Engineer: The target is an unannotated protein from an Actinomycetes bacterium: MSWYRVKEDFGDDQLMHRCALAYLSDDLPTGAVIRGVPELRERWNQENAFFSASLDHTIWFHRDIDSSQWHLYEMNCHAYINGRGLAFGYVFSQDGTHVATVAQETLVRLREQ

The starting antibody Fv, numbered sequentially along each chain, with H: and L: distinguishing its residues from the target's, is: VH: QVQLVQSGAEVKKPGASVKVSCKASGYTFTNSFLSWVRQAPGQGLEWMGVIVNRIVTHYAQKLQGRVTMTTDTSTSTAYMELRSLRSDDTAVYYCARIQNPSFAVWGQGTTVTVSS VL: DIQMTQSPSSLSASVGDRVTITCRASEDVDDPLSWYQQKPGKAPKLLIYAYDNLETGVPSRFSGSGSGTDFTLTISSLQPEDFATYYCQQIKSGFTFGQGTKLEIK

Modelled complex:
């Protein structure tokens, strides 16, 4: 789990706040898959060990957000089959409110394979 | 304004369990965003884990399997239970409220002594 | 887990001195890093959040700086009440603390 914010203040523009959350959440599923799979986790600190790409990205926005404030992202690997990982997670505001849910299928493969 | 009041000191034998309480006041306890930290005598601060909204818990890897953190919103109270106690679990245990992801408000501490 | 290493582990200084304490992370932490002061028998007190923001009620002689993996707490003119143990904490992933720096009067 990790905390993120953007430094830009979009004021009352909820579309821009949601876009910022979507942007931040897109980079997290790959890490969750690598941490959740022992053979991938062993290579965590090895430069260029992985070929990865986001295949899709789904977000449910449950509440309005202020992306300039800290949000906690809790991402977990649900499945890893044939080089494809499924990550699922929650996004919480700094008072603990569940504001969004994220799901992504991502490609994660060892490069020498 | 915001206060965290912890339960009193405990003396336990190895192999027992301890459950420390942390009662919140001065704010609405609708969401629980609390962490537990311990400090052995003469040692530094050791993060134990966090509980968010009764749904998500994340424990320090060292304590995984021995610790359980829960909350009771009806009493505005958080709990930390540590099982299979060892002598090196002797410490002061703190609860802390997370805000601006810092530990801005701390309980007074609960001394837990584990001795045979 | 991200490991935090503080230096020095202890420091002797005189009232009026400028004191610096450093904290190094095992991985890039960016800006969610906090500093705490703890006096014997008391709970820690938040000094600095988001590496360089002063908590309300904390004297302006305290300041934070740094980026990435290297962070510094500075006390510009040491006062008698500043003798304590100081901890950094990374809050990006987990909430691990440094091992502490004990500041003693010379």
């Amino acid at each position: 789990m990790s905390w993120y914010r953007v430094k830009e203040d979009f004021g009352d523009d909820q579309l821009m706040h949601r876009c910022a959350l979507a942007y931040l959440s897109d980079d997290l599923p790959t890490g969750a898959v690598i941490r959740g799979v022992p053979e991938l986790r062993e290579r965590w600190n090895q430069e260029n060990a992985f070929f990865s790409a986001s295949l899709d990205h789904t977000i449910w926005f449950h509440r309005d957000i202020d992306s300039s404030q800290w949000h906690l992202y809790e991402m977990n690997c649900h499945a890893y089959i044939n080089g494809r990982g499924l990550a699922f997670g929650y996004v919480f505001s700094q008072d603990g409110t569940h504001v969004a849910t994220v799901a992504q299928e991502t490609l994660v493969r060892l490069r020498e394979q | 304004q915001v206060q965290l009041v912890q339960s009193g000191a405990e003396v336990k034998k190895p192999g027992a369990s301890v459950k420390v309480s942390c009662k919140a006041s001065g704010y609405t306890f609708t969401n629980s965003f609390l962490s537990w930290v311990r400090q052995a005598p003469g040692q530094g601060l050791e993060w134990m884990g966090v509980i968010v909204n009764r749904i998500v818990t994340h424990y320090a890897q060292k304590l995984q399997g021995r610790v359980t953190m829960t909350t009771d919103t009806s009493t505005s109270t958080a709990y930390m239970e540590l099982r299979s106690l060892r002598s090196d679990d002797t410490a002061v245990y703190y609860c802390a409220r997370i805000q601006n992801p810092s530990f801005a408000v701390w309980g007074q501490g609960t001394t837990v002594t584990v001795s045979s | 887990d991200i490991q935090m290493t503080q230096s020095p582990s202890s420091l002797s200084a005189s009232v009026g001195d400028r004191v610096t304490i450093t904290c190094r992370a095992s991985e890039d932490v960016d800006d969610p890093l906090s500093w705490y002061q703890q006096k014997p028998g008391k709970a820690p007190k938040l000094l600095i959040y988001a590496y360089d923001n002063l908590e309300t009620g904390v004297p302006s002689r305290f300041s934070g700086s740094g980026s990435g993996t290297d962070f510094t707490l500075t006390i510009s003119s040491l006062q008698p009440e500043d003798f304590a143990t100081y901890y950094c904490q990374q809050i990006k992933s987990g909430f691990t603390f440094g091992q502490g720096t004990k500041l003693e009067i010379k």

Analyst: All structures and effects on binding here are computed predictions, presumably reasonable but not measured.

Engineer: Briefly: H:p.Phe33Leu/H:p.Asn53Glu and binding?

Analyst: No predicted effect, so the baseline stays. In CDR-H1, the smaller H:Leu33 still meets Trp3 and Gly96 but loses Leu72 and Gln94. In CDR-H2, H:Glu53 rests against Gly96 and Thr97 instead of hydrogen-bonding to the Gly96 backbone. A new backbone bond between H:Asn31 and Gly96 may compensate.

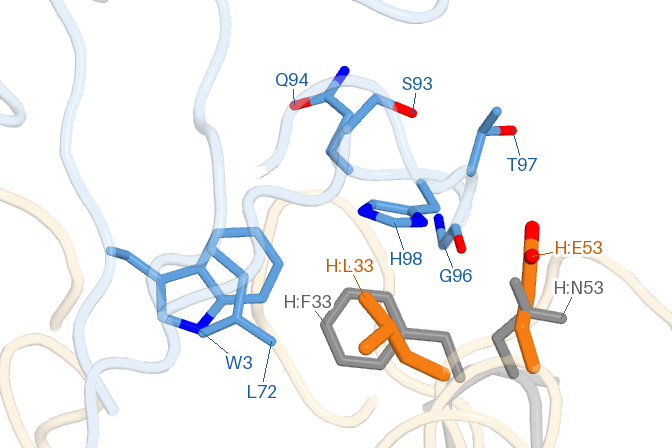
H:p.Phe33Leu/H:p.Asn53Glu, with old side chains gray, new ones orange, and target residues including Trp3, Leu72, Gln94 and Gly96 blue. Throughout, dashed lines are the polar contacts of just the one model drawn; the description keeps to bonds found in a majority of the models.

Engineer: Suppose H:p.Asn100Gln/L:p.Phe95Met were present. Would this be a poorer binder?

Analyst: No, it is modelled as about equally good, and neither edit is kept. H:Gln100 in CDR-H3 loses the hydrogen bond to Gln94, and L:Met95 in CDR-L3 only grazes Trp3, where phenylalanine packed. L:Lys92 also loses its backbone bond to Trp3, but H:Ile98 gains contact there, perhaps offsetting the losses.

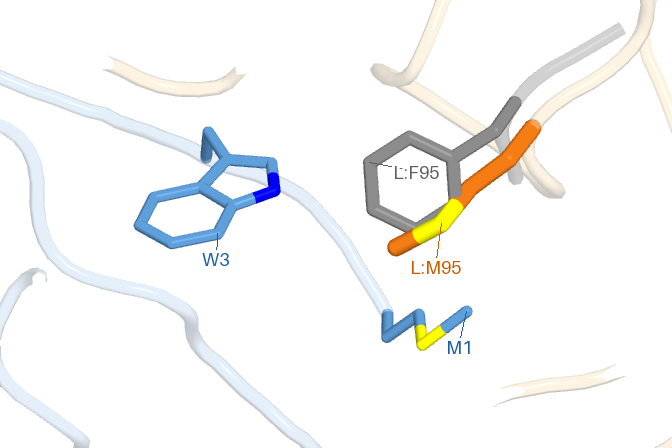
L:p.Phe95Met with target Met1 and Trp3.

Engineer: Does L:p.Pro32Leu make it a weaker binder?

Analyst: Stronger, in fact, by prediction, and this becomes the baseline. Proline at this CDR-L1 position touches Trp70, whereas leucine reaches both Trp70 and Trp3. A longer hydrophobic side chain plausibly covers those rings better. Nearby, L:Asp30 replaces L:Asp31 against Trp70, and hydrogen bonds form from L:Lys92 to the Trp3 backbone and from L:Ser93 to Ser2. Meanwhile, H:Asn100 lets go of Gln94, and L:Phe95 of Trp3.

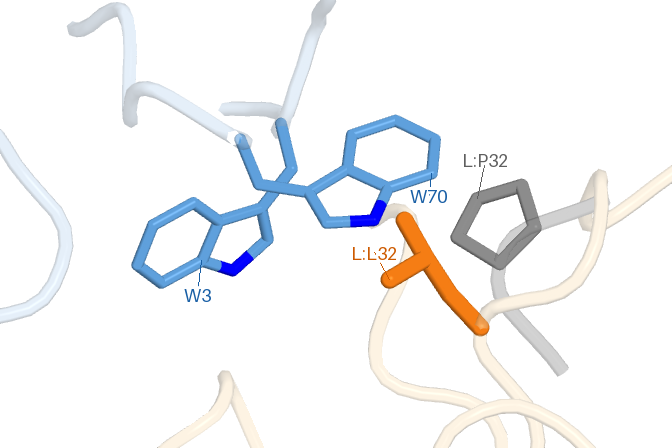
L:p.Pro32Leu with target Trp3 and Trp70.

Engineer: Does L:p.Gly94Leu leave binding unchanged?

Analyst: No, predicted binding goes up, and the edit joins the baseline. Glycine in CDR-L3 hardly meets Met1, while leucine lies against it and forms a backbone-to-backbone hydrogen bond with it. Besides adding nonpolar surface, leucine is less flexible than glycine and may hold the loop in a shape suited to that bond.

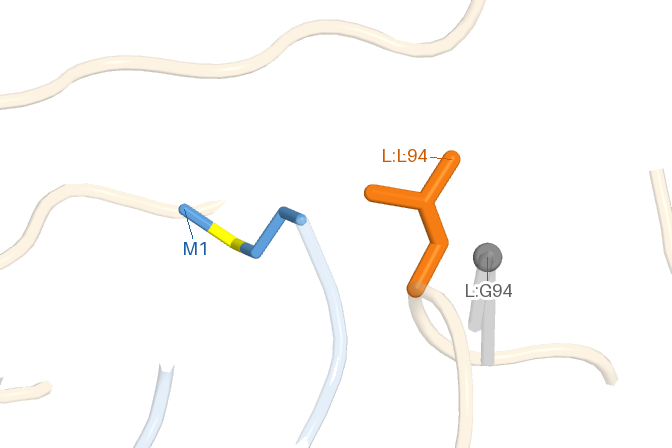
L:p.Gly94Leu with target Met1.

Engineer: Is binding impaired by L:p.Asp30Glu?

Analyst: No, it is predicted to be preserved, and the baseline keeps aspartate. Either acid sits against Trp70, so this CDR-L1 position appears to accept extra length with the same charge, without profiting from it.

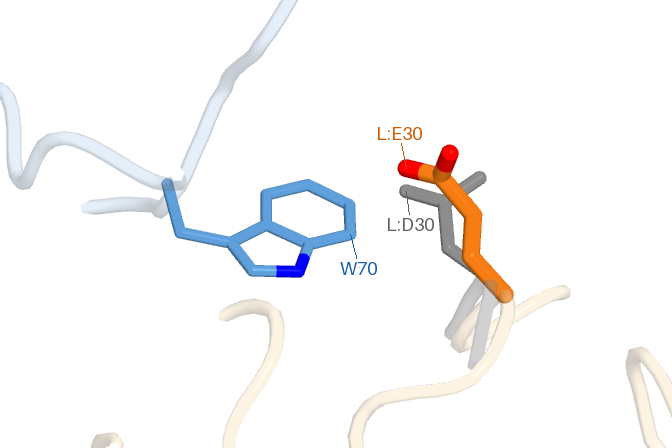
L:p.Asp30Glu with target Trp70.

Engineer: Does L:p.Ser93Leu strengthen or weaken the complex?

Analyst: It weakens the modelled complex and is dropped. Serine hydrogen-bonds to Ser2, whereas leucine has no hydroxyl and only brushes Met1 and Ser2. The L:Lys92 backbone picks up a bond to Ser2, apparently too little to replace a small polar side chain here.

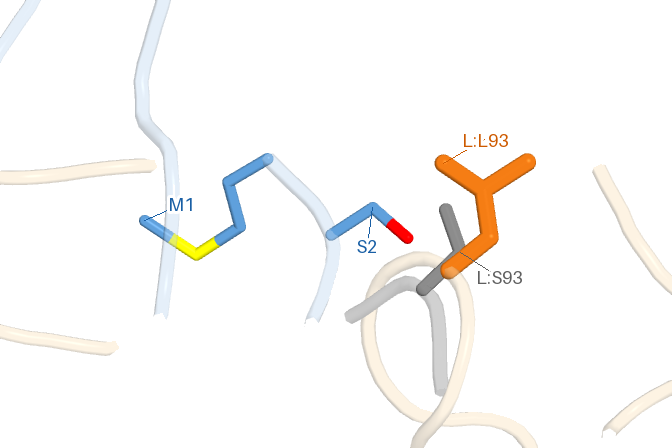
L:p.Ser93Leu with target Met1 and Ser2.

Engineer: Briefly: H:p.Arg97His and binding?

Analyst: No effect is expected, so arginine stays. This CDR-H3 residue only skims Asp95, and histidine makes no lasting target contact. Despite their opposite charges, the arginine and aspartate seem to offer little interaction to lose.

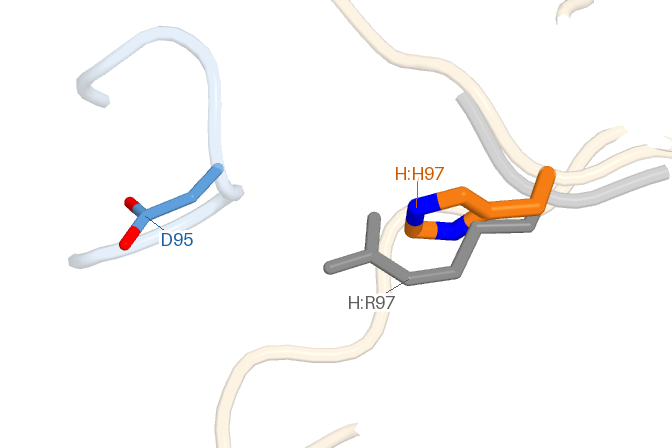
H:p.Arg97His with target Asp95.

Engineer: Suppose H:p.Val52Pro/L:p.Leu94Met were present. Would this be a poorer binder?

Analyst: Yes, a poorer one in the prediction, and both edits are discarded. H:Pro52 in CDR-H2 keeps Phe92 and adds Leu72, but H:Ile55 loses Phe92 and His98. L:Met94 still lies against Met1, without the backbone bond. New contacts from H:Trp47 and L:Ser93 to Met1, and from H:Asn31 to Gly96, do not rescue the variant. Either edit could be responsible.

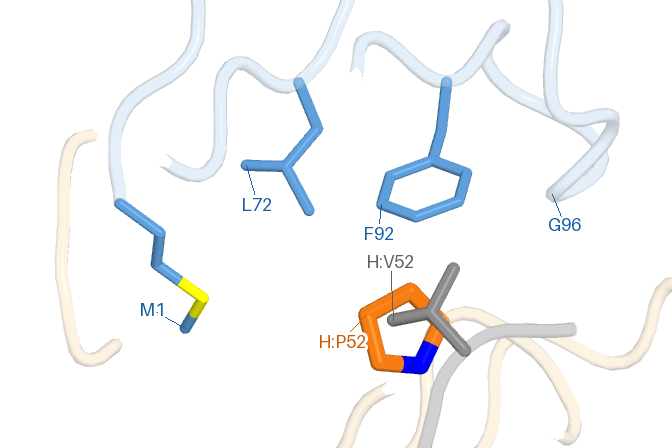
H:p.Val52Pro with target Met1, Leu72, Phe92 and Gly96.

Engineer: Does H:p.Pro101Ser make it a weaker binder?

Analyst: Not weaker, just equivalent as computed, so the baseline stands. This CDR-H3 position trades proline's packing against Trp3 for a hydrogen bond to Gln94. H:Asn31 also gains contact with Gly96, and L:Asp31 a hydrogen bond to Trp70. The exchange appears roughly even.

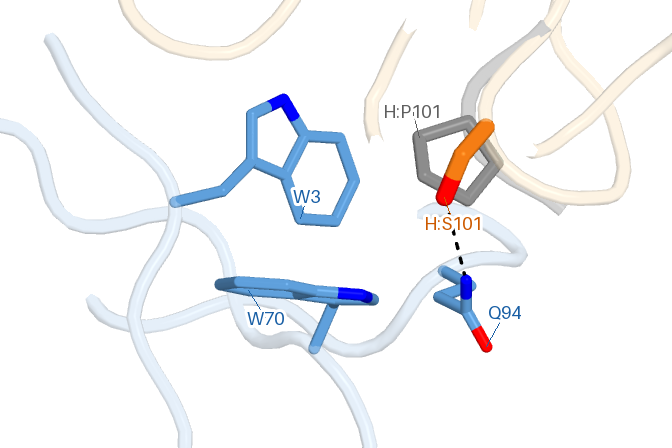
H:p.Pro101Ser with target Trp3, Trp70 and Gln94.

Engineer: Does H:p.Pro101Ser/L:p.Asp30Asn leave binding unchanged?

Analyst: No, predicted binding goes down, and the pair is set aside. Serine again swaps Trp3 for Gln94, while L:Asn30 meets Trp70 as aspartate does. Since serine alone and L:Glu30 are both tolerated, losing the negative charge may matter, at least in this combination. The contacts themselves do not explain the drop.

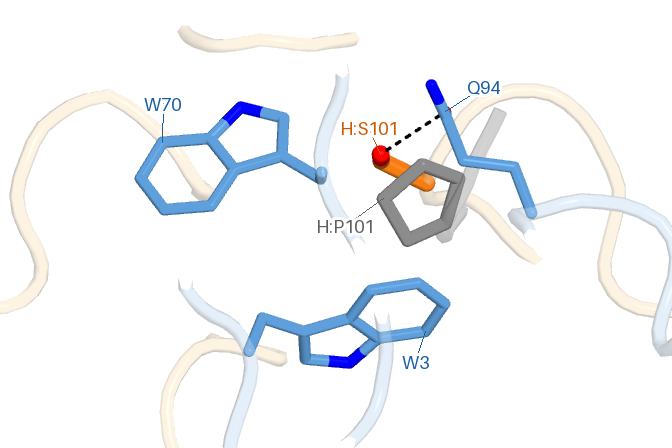
H:p.Pro101Ser beside target Trp3, Trp70 and Gln94.

Engineer: Is binding impaired by L:p.Leu94Asn?

Analyst: Yes, impaired in the model, so leucine remains. Asparagine is similar in size but polar, and it loses both the packing and the backbone bond with Met1, although L:Ser93 and L:Phe95 gain contacts there. Glycine and methionine also lack that bond, suggesting that leucine's branched hydrophobic shape helps position the backbone.

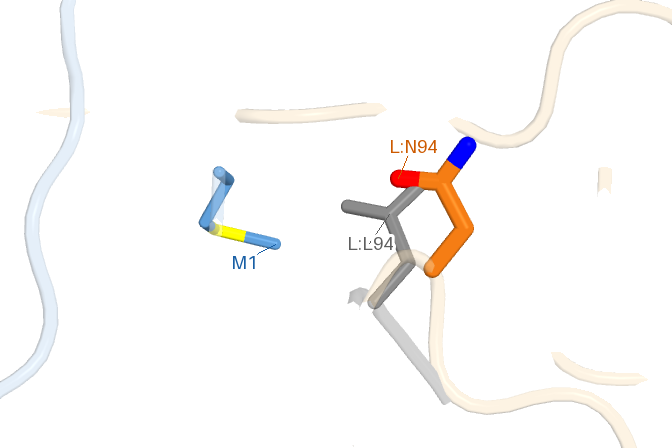
L:p.Leu94Asn with target Met1.

Engineer: Does L:p.Asp31Leu/L:p.Leu32Pro strengthen or weaken the complex?

Analyst: It is predicted to weaken it, and the baseline holds. L:Leu31 gives up the salt bridge to Arg5 and settles against Trp70, while the restored proline no longer reaches Trp3. L:Asp30 loses Trp70, and L:Ser93 its bond to Ser2. Undoing the earlier gain at L:32 probably contributes, but the salt bridge's share cannot be separated.

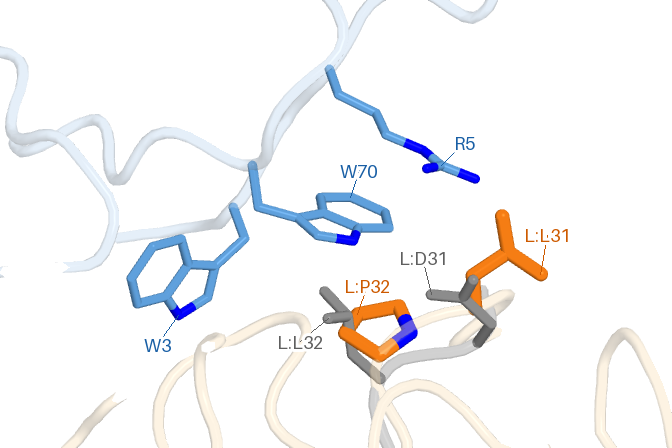
L:p.Asp31Leu/L:p.Leu32Pro with target Trp3, Arg5 and Trp70.

Engineer: Briefly: H:p.Phe33Met/H:p.Pro101Val and binding?

Analyst: The pair improves predicted binding, and both edits enter the baseline. H:Met33 keeps phenylalanine's contacts with Trp3, Leu72, Gln94 and Gly96, shedding Asp95. H:Val101 retains Trp3 and adds Trp70 and Gln94, while H:Asn31 gains Gly96. Flexible methionine and branched valine may fit around the tryptophans more closely, though neither can be credited alone.

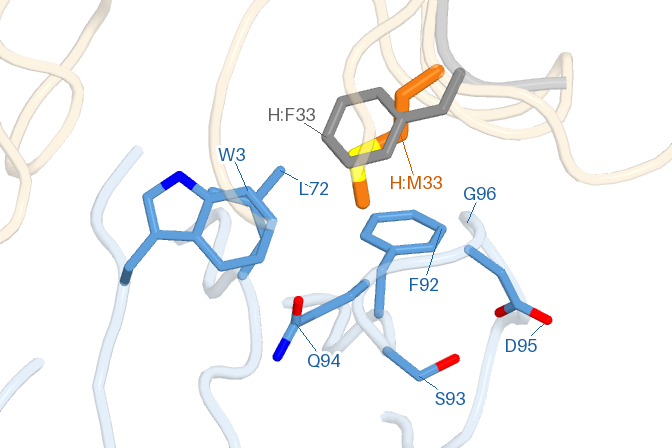
H:p.Phe33Met with target residues including Trp3, Leu72, Gln94, Asp95 and Gly96.

Engineer: Suppose H:p.His58Arg were present. Would this be a poorer binder?

Analyst: No, about as good as before by prediction, and histidine stays. Arginine in CDR-H2 keeps the contact with Met1 and turns a hydrogen bond to Glu74 into a salt bridge. However, the bridge between L:Asp31 and Arg5 disappears, which may cancel any benefit.

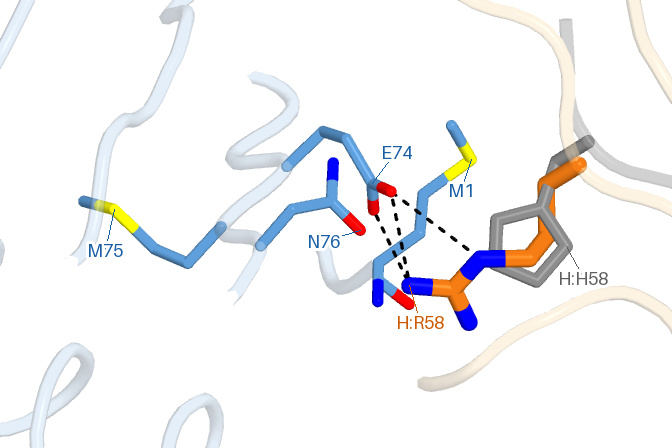
H:p.His58Arg with target Met1, Glu74, Met75 and Asn76.

Engineer: Does H:p.Ile55Leu make it a weaker binder?

Analyst: Not weaker, just equivalent in the model, so the edit is not kept. Both isomers lie against Tyr90, Phe92 and His98. This aromatic patch seems indifferent to where the CDR-H2 side chain branches, and an added backbone bond between H:Asn31 and Gly96 brings no evident advantage.

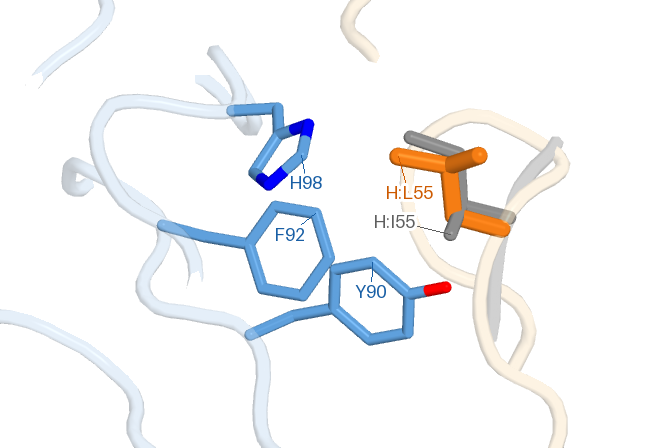
H:p.Ile55Leu with target Tyr90, Phe92 and His98.

Engineer: Does H:p.Asn31Ile leave binding unchanged?

Analyst: Yes, essentially unchanged as computed, and asparagine remains. Isoleucine preserves the CDR-H1 packing against Gly96 and Thr97 but loses the hydrogen bond to Thr97. That bond therefore looks dispensable, perhaps because water can satisfy the same group.

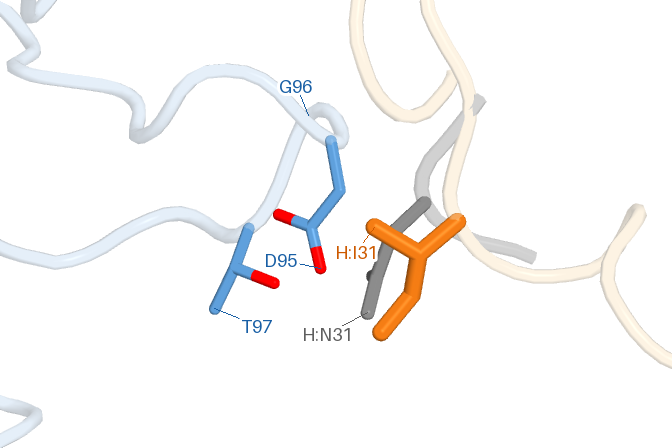
H:p.Asn31Ile with target Asp95, Gly96 and Thr97.

Engineer: Which design is best overall?

Analyst: The one carrying H:p.Phe33Met/H:p.Pro101Val/L:p.Pro32Leu/L:p.Gly94Leu. It is predicted to be far better than the start, with moderate confidence in the modelled interface. Its sequence is: VH: QVQLVQSGAEVKKPGASVKVSCKASGYTFTNSMLSWVRQAPGQGLEWMGVIVNRIVTHYAQKLQGRVTMTTDTSTSTAYMELRSLRSDDTAVYYCARIQNVSFAVWGQGTTVTVSS VL: DIQMTQSPSSLSASVGDRVTITCRASEDVDDLLSWYQQKPGKAPKLLIYAYDNLETGVPSRFSGSGSGTDFTLTISSLQPEDFATYYCQQIKSLFTFGQGTKLEIK

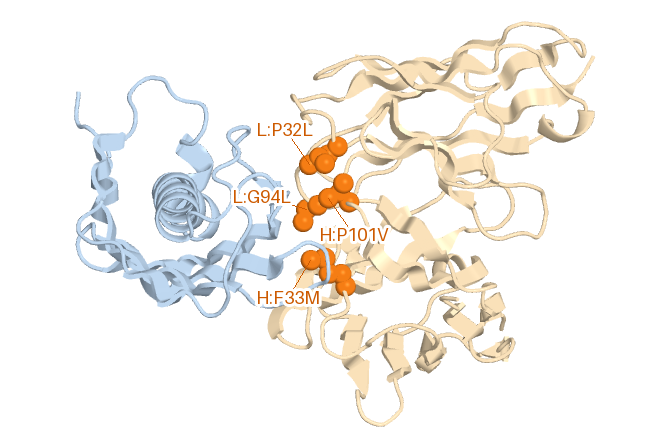
The whole final complex, with the target pale blue, the binder pale orange, and side chains that differ from the start as orange spheres.

Engineer: What does this target want from a binder?

Analyst: The predictions favor hydrophobic side chains around Trp3 and Trp70, supplied by L:Leu32 and by the pairing of H:Met33 with H:Val101. They also favor a CDR-L3 that hydrogen-bonds along the target's N-terminus: L:Ile91 and L:Lys92 to Trp3, small polar L:Ser93 to Ser2, and the L:Leu94 backbone to Met1.

Aliphatic H:Val52, H:Ile55 and H:Val56 cover the patch around Tyr90 and Phe92. Polar contacts complete the interface, with H:Asn53 bonding to Gly96, H:His58 to Glu74, and L:Asp31 pairing with Arg5. Positions H:31, H:55, H:58 and H:97 tolerate the replacements tried, without gain.

The predictions argue against proline at L:32, a bulky nonpolar residue at L:93, and glycine or asparagine at L:94. More tentatively, since the evidence comes from paired edits, they favor keeping acids at L:30 and L:31 and avoiding H:Pro52 together with L:Met94.